Scientist: The target is an MmcQ/YjbR family DNA-binding protein from Alteromonadaceae.

Target sequence: MNFEHFIQPFITSEELALSTMMGTSCLRFKGEFVSMYFAKEESLIVKLSPNRVNELIENGEGYEFNYTKKRFKEWVLIPLDFEESFGGYVDEAIDYAKLKVD

Starting minibinder: SLELERQAAQLAADGAEMVNDLIATEEVTEQEVREVFDEKMQELIAKAESPEEKRAIRKHFKERLPKLLANWRANQ

This is the structural model for those sequences.
Amino acid sequence: MNFEHFIQPFITSEELALSTMMGTSCLRFKGEFVSMYFAKEESLIVKLSPNRVNELIENGEGYEFNYTKKRFKEWVLIPLDFEESFGGYVDEAIDYAKLKVD
Amino acid sequence: SLELERQAAQLAADGAEMVNDLIATEEVTEQEVREVFDEKMQELIAKAESPEEKRAIRKHFKERLPKLLANWRANQ
Repeated sequence: MNFEHFIQPFITSEELALSTMMGTSCLRFKGEFVSMYFAKEESLIVKLSPNRVNELIENGEGYEFNYTKKRFKEWVLIPLDFEESFGGYVDEAIDYAKLKVD
Repeated sequence: SLELERQAAQLAADGAEMVNDLIATEEVTEQEVREVFDEKMQELIAKAESPEEKRAIRKHFKERLPKLLANWRANQ
């Protein structure tokens, strides 16, 4: 999965930028983290409200993101199996980032 | 070098950003905040290619920590 190629159509204003998170390519809105591809888990990470993250997990479309045995409630792993849905989730994550920066 | 310092500062800022996302949605103690942040630093140090890069990472994580803990305190 080539994240930089995939994400380019979503960069439609000066507020959206291809950036990095821990040395990995990511999308940011006004500096707020939106999305990245997490190769270790072969999944897209999107940052969404905790309720939306839980919905995706309950529907079988997403998985918890855990680091150091702590769950990140705003982060969800969308497996590559749902690649056709990645664009929609990126759009949702951009909207969430807009709320966070306001 | 200036480039190594800028990269290390960005890595520390990114690490703090991840921990802040945890702080925002989870009850964590100060010690847990320190442990998660330190674990991220150690991962980056393990991947670093030179002693100079390792020193820059340690320096910038140390410099970032007070701001991270101030944010944690504000969320109590």

Colleague: The structures and outcomes we discuss are computed predictions, plausible but not confirmed by measurement.

Scientist: What happens with binder edits G15P and E26V?

Colleague: G15, in helix 1, grazes target M22, while loop residue E26 forms a salt bridge with target K73. Predicted affinity is far lower, and the variant has no reliable placement on the target. Proline may disrupt the helix, though the two effects cannot be separated.

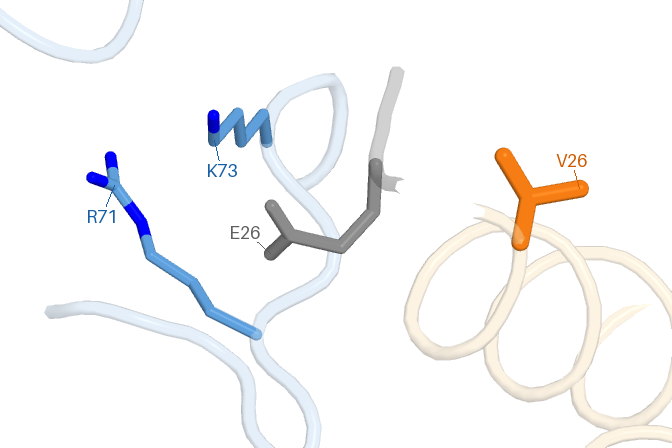
E26V laid onto the earlier pose near target R71 and K73, with the old side chain gray, the new orange and target residues blue. Each close-up shows one of several predicted models, with close polar atoms joined by dashes; some don't hold up in repeat predictions, and the text doesn't count them.

Scientist: And E26D with K40W?

Colleague: E26 pairs with target K73; binder K40, in helix 2, rests against target M22 and Y67, with a backbone hydrogen bond to the latter. The variant outperforms the start in silico, and both edits carry forward. D26 keeps the salt bridge, and W40 keeps the packing without the hydrogen bond. A hydrophobic residue may suit that patch, but either edit could be responsible.

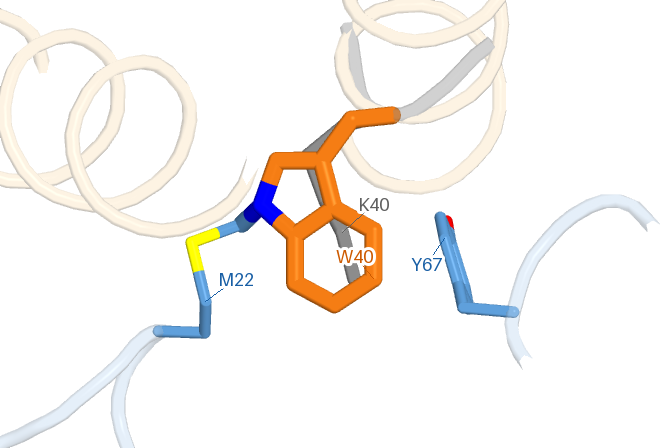
K40W beside target M22 and Y67.

Scientist: What if D26Q then removes the charge that pairs with target K73?

Colleague: Predicted affinity is higher, making this the best design so far. Q26 lies against K73 and hydrogen-bonds to the target's R71 backbone, although binder T25 loses its K73 contacts. A longer, neutral side chain seems to fit here better than aspartate.

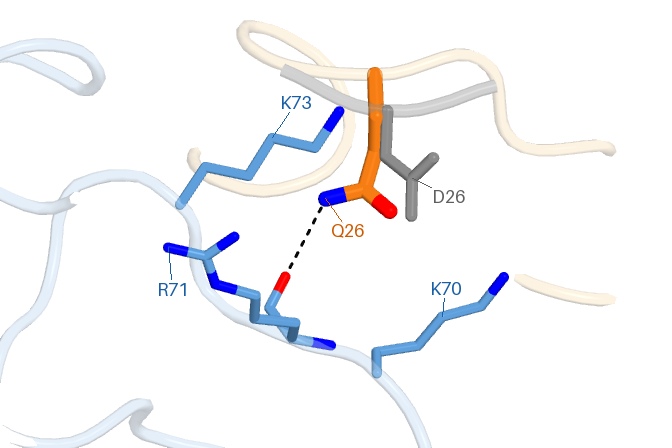
D26Q with target K70, R71 and K73.

Scientist: How about L22Q with E43Q?

Colleague: L22, in helix 1, sits against target K70 and F72; E43, in helix 2, touches and hydrogen-bonds to target Y67. This pair underperforms in silico. Q22 keeps F72 and hydrogen-bonds to target T68 and the K70 backbone, while Q43 bonds to the Y67 backbone. Binder D14 loses its salt bridge to target R28. The new bonds may not repay that loss and the removal of leucine's nonpolar surface.

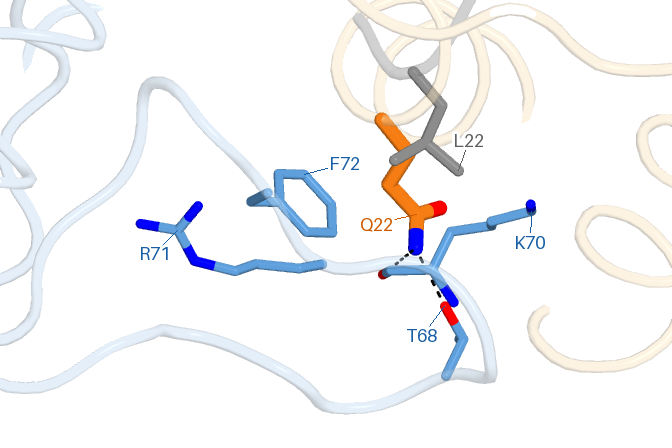
L22Q among target T68, K70, R71 and F72.

Scientist: What do E39R and E43T do in helix 2?

Colleague: E39 leans on target T68, and E43 on Y67. Predicted affinity is lower, although both replacements keep those contacts, including the hydrogen bond to Y67. Binder D21 loses its hydrogen bond to target W75. Arginine may be unwelcome beside this lysine-rich target loop, but the cause is unclear.

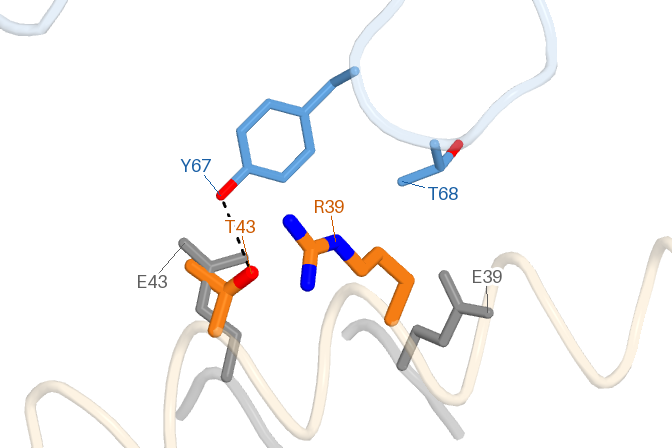
E39R and E43T beside target Y67 and T68.

Scientist: And D14N with E32Q?

Colleague: D14, in helix 1, touches target M21 and M22, hydrogen-bonds to the M22 backbone and pairs with R28. Binder E32, in helix 2, forms a salt bridge with target K70. The variant underperforms by a wide margin in silico, with no dependable pose. Both amides preserve size but remove charge, suggesting that at least one salt bridge matters.

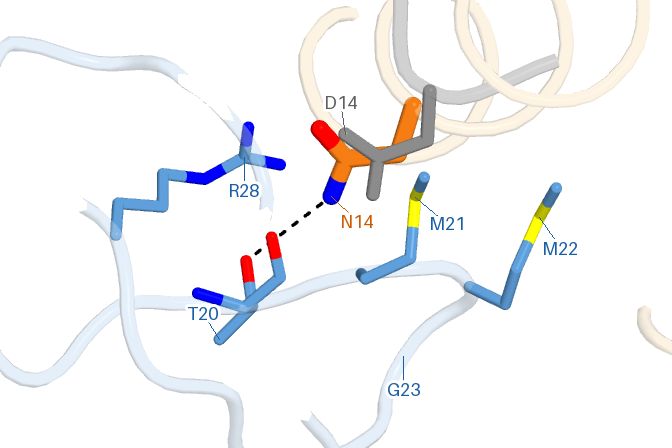
D14N near target M21, M22 and R28.

Scientist: What about P51E, in helix 3?

Colleague: P51 has no lasting contact with the target. Predicted affinity is essentially unchanged, so proline stays. Glutamate makes no stable contact either, which probably explains the result.

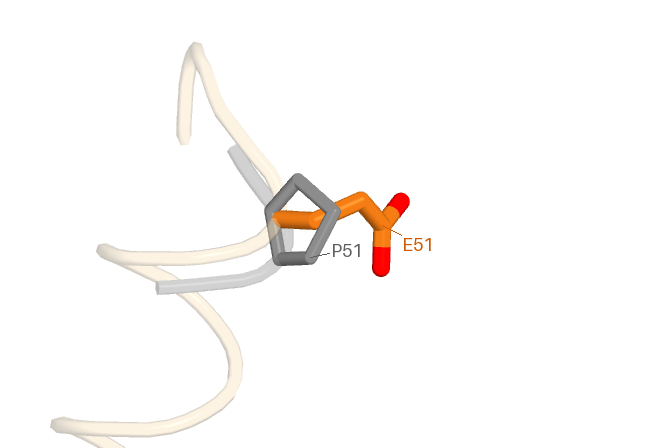
P51E, with no target residue close enough to draw.

Scientist: Suppose the binder gets Q26P and E32L?

Colleague: Q26 contacts target K73 and the R71 backbone, and E32 pairs with target K70. Predicted affinity is much lower, and no convincing pose emerges. Proline could distort the loop, while leucine cannot form the salt bridge; either might be costly.

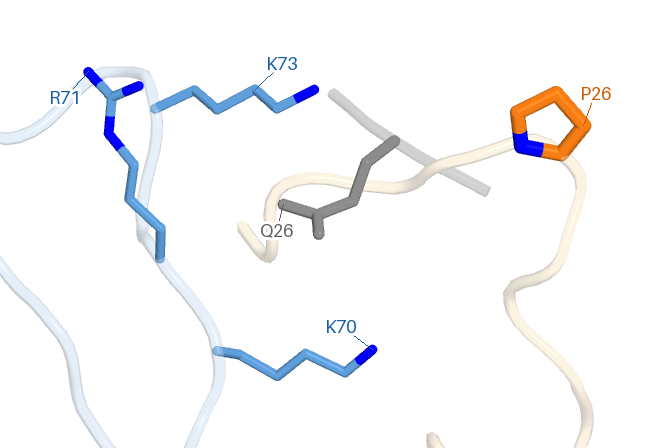
Q26P laid onto the earlier pose, with target K70, R71 and K73.

Scientist: How does D14N fare alongside V28F?

Colleague: D14 engages target M21, M22 and R28, while loop residue V28 only brushes target K70. The variant greatly underperforms in silico. F28 settles against target K70 and F72, but the binder shifts: N14 has no stable contact, L11 leaves target M22, and E17 leaves target M21 and R28. Losing the aspartate may release helix 1, or the added ring may displace it.

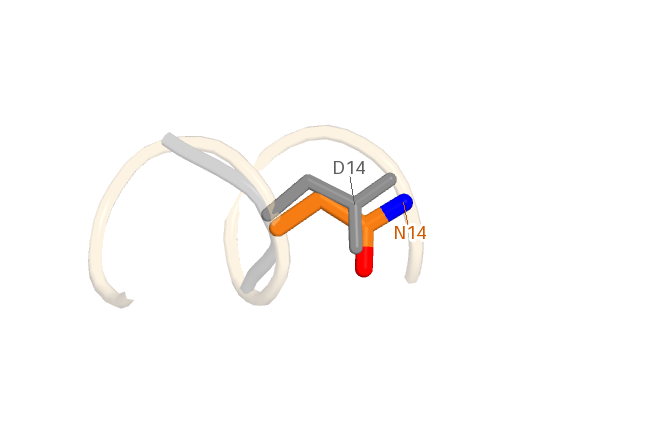
D14N, with the old binder laid onto the new pose and no target residue close enough to draw.

Scientist: What about L11I and E32D?

Colleague: L11, in helix 1, touches target M22, and binder E32 lies along target K70, pairing with its charge. Predicted affinity is lower. Both replacements retain those interactions, so the contacts do not explain the drop. Both are less favorable in helices, which might contribute.

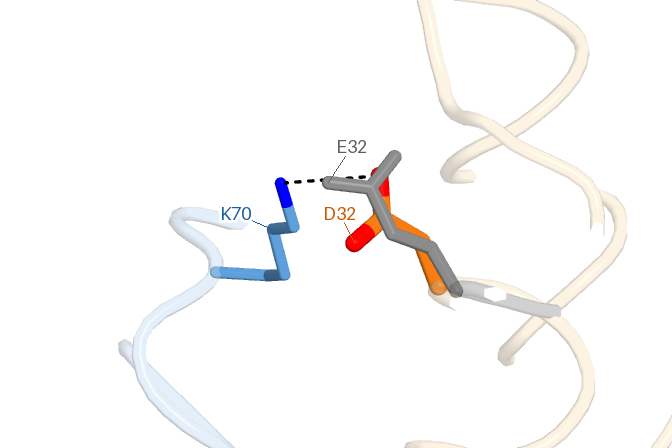
E32D beside target K70.

Scientist: And D14M with W40F?

Colleague: D14 has its salt bridge to target R28 and hydrogen bond to the M22 backbone; W40 rests on target M22 and Y67. In silico, this variant underperforms heavily and cannot be placed reliably. Methionine cannot reproduce aspartate's polar interactions, a plausible cause, although W40F is not tested alone.

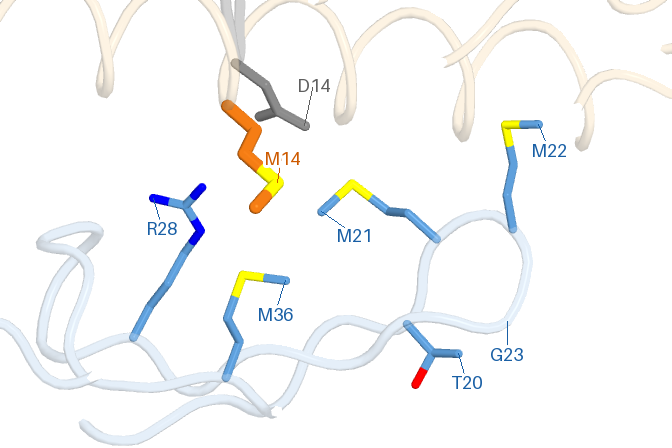
D14M with target residues including M21, M22 and R28.

Scientist: What comes of W40L with E63K?

Colleague: W40 contacts target M22 and Y67, while E63, in helix 3, has no steady partner on the target. Predicted affinity is far higher, and both edits enter the best design so far. L40 fits against target M22 and T68, and K63 still has no partner. Binder V36 gains target K70 and binder E39 gains K69, including a backbone hydrogen bond, though D21 loses its bond to target W75. Leucine may let helix 2 sit more snugly, but the charge reversal could also contribute.

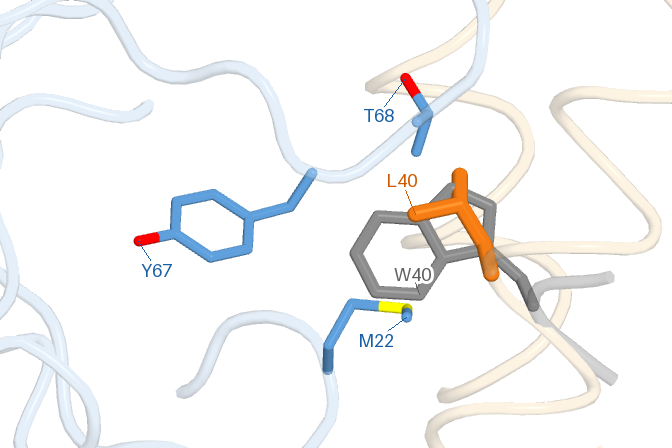
W40L with target M22, Y67 and T68.

Scientist: From there, what about M18K and Q26L?

Colleague: M18, in helix 1, nestles among target M21, M22, F72 and W75; Q26 contacts target R71 and K73. Predicted affinity is far lower, with no trustworthy pose. Burying lysine's charge in that hydrophobic cluster is probably expensive, though this pair alone cannot show it.

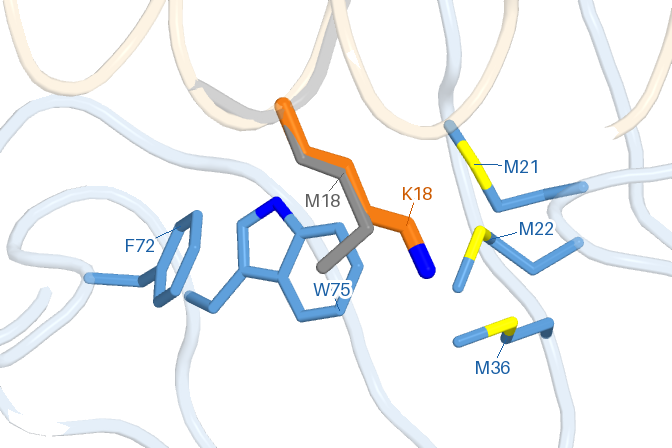
M18K laid onto the earlier pose, near target M21, M22, F72 and W75.

Scientist: And Q26L alone, giving up the hydrogen bond to target R71?

Colleague: It performs about equally in silico, so Q26 stays. Leucine lies against target K70 and K73, and binder T25 regains K73, while E39 loses target K69. Packing can apparently substitute for the hydrogen bond. This points to M18K as the cause of the previous drop.

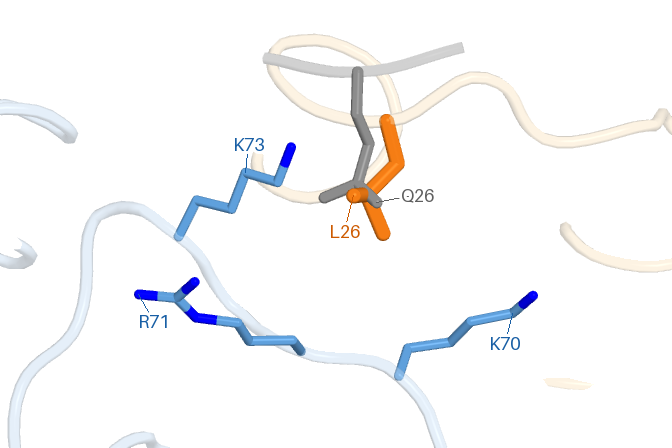
Q26L beside target K70, R71 and K73.

Scientist: What do Q42E and L44Q do?

Colleague: Both are in helix 2, where Q42 makes no persistent contact and L44 touches target M22. Predicted affinity is about the same, and neither edit is kept. E42 remains unengaged, while Q44 still touches M22 and hydrogen-bonds to its backbone, perhaps offsetting the loss of hydrophobic character.

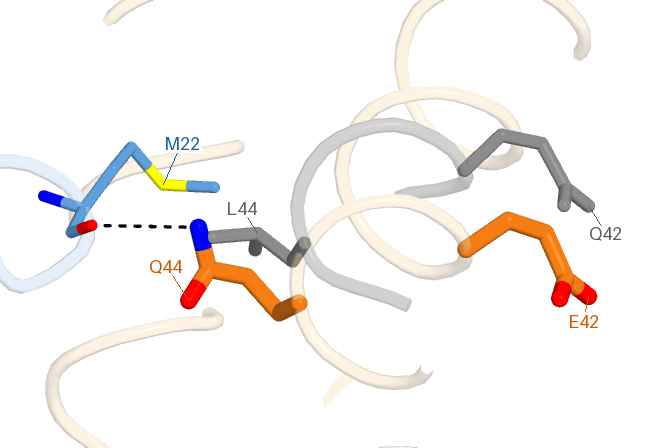
L44Q and Q42E, with target M22.

Scientist: How about N75Q?

Colleague: Binder N75, in helix 3, has no stable target contact. The variant roughly ties in silico and is not adopted. Q75 makes none either. Binder E43 loses a salt bridge to target K40, suggesting that this bridge contributes little.

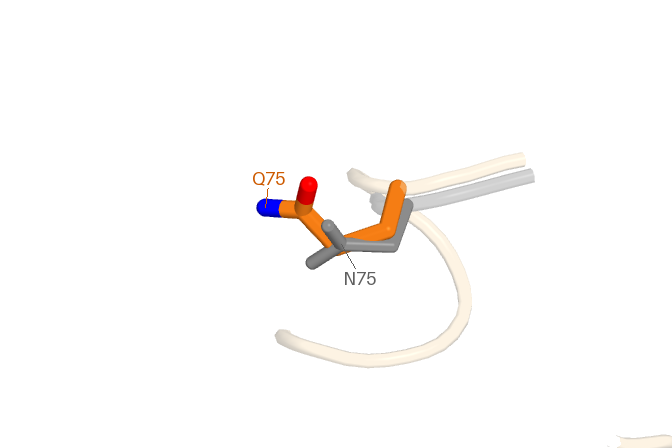
N75Q, with no target residue near enough to show.

Scientist: And binder edits G15R and K47S?

Colleague: G15 in helix 1 and K47 in helix 2 both just skim target M22. The pair underperforms markedly in silico. R15 only grazes target M22 and Y67, S47 has no steady contact, and binder L11 and D14 lose their hold on M22. Arginine's bulk may push helix 1 away.

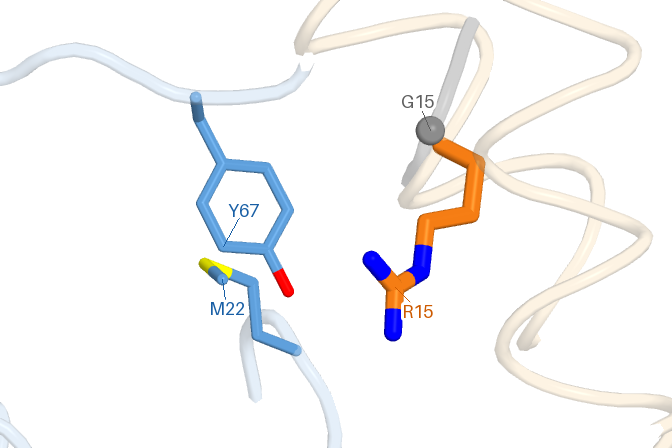
G15R near target M22 and Y67.

Scientist: What happens with E17N and M18I in helix 1?

Colleague: E17 touches target M21 and forms a salt bridge with R28; M18 sits among target M21, M22, F72 and W75. Predicted affinity is much lower. I18 keeps those neighbors, whereas N17 disengages, and helix 2's contacts rearrange. The missing salt bridge is a likely cause, though branched isoleucine may also fit less well.

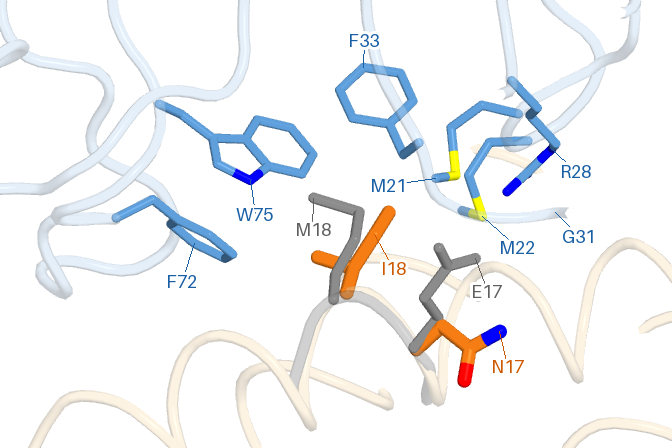
M18I and E17N near target M21, M22, R28, F72 and W75.

Scientist: What about Q7R with K47A?

Colleague: Q7, in helix 1, has no lasting target contact, and binder K47 lightly touches target M22. Predicted affinity holds level, so neither is kept. Neither replacement engages the target steadily. The lysine thus seems dispensable, making G15R the likelier problem in its pairing with K47S.

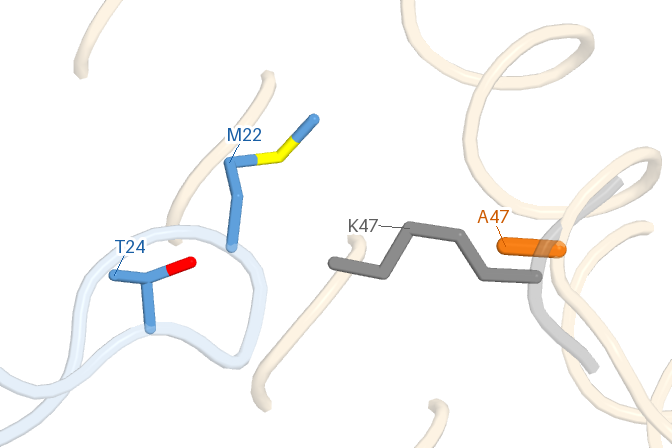
K47A near target M22 and T24.

Scientist: Which design is best overall?

Colleague: The one carrying E26Q, K40L and E63K relative to the start, with far higher predicted affinity and a confidently modelled interface.

Final sequence: SLELERQAAQLAADGAEMVNDLIATQEVTEQEVREVFDELMQELIAKAESPEEKRAIRKHFKKRLPKLLANWRANQ

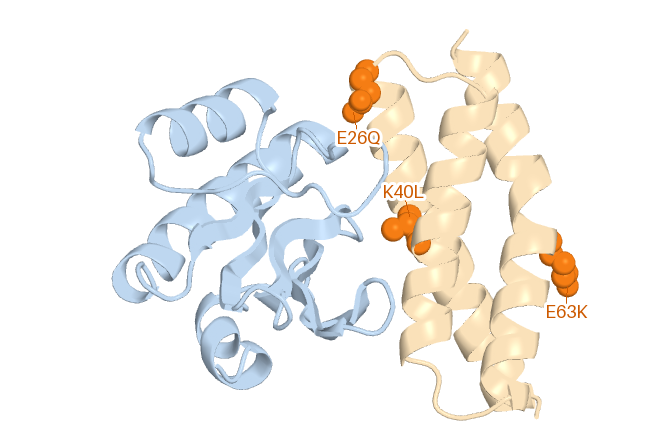
The final complex, with the target pale blue, the binder pale orange and side chains that differ from the start as orange spheres.

Scientist: So what does this target want from a binder?

Colleague: The predictions favor a hydrophobic center flanked by acidic residues. At the center, binder M18 meets target M21, M22, F72 and W75, and binder L22 meets target K70 and F72. Binder L11, L40 and L44 gather around target M22. A medium-sized hydrophobic residue appears suitable at binder position 40, while 44 tolerates glutamine.

Around that center, the favored design pairs binder D14 and E17 with target R28, and binder E32 with target K70. Binder D21 and E35 pair with target K47 and K69, respectively, though no edit probes them. At binder position 26, neutral glutamine or leucine serves about equally, and the edits at 7, 42, 51 and 75 appear to matter little.

The predictions argue against neutralizing the acids facing target R28 and K70, putting a charge at binder position 18, crowding G15 or introducing proline at the interface. Most of those warnings come from paired edits, so each position's share remains an inference.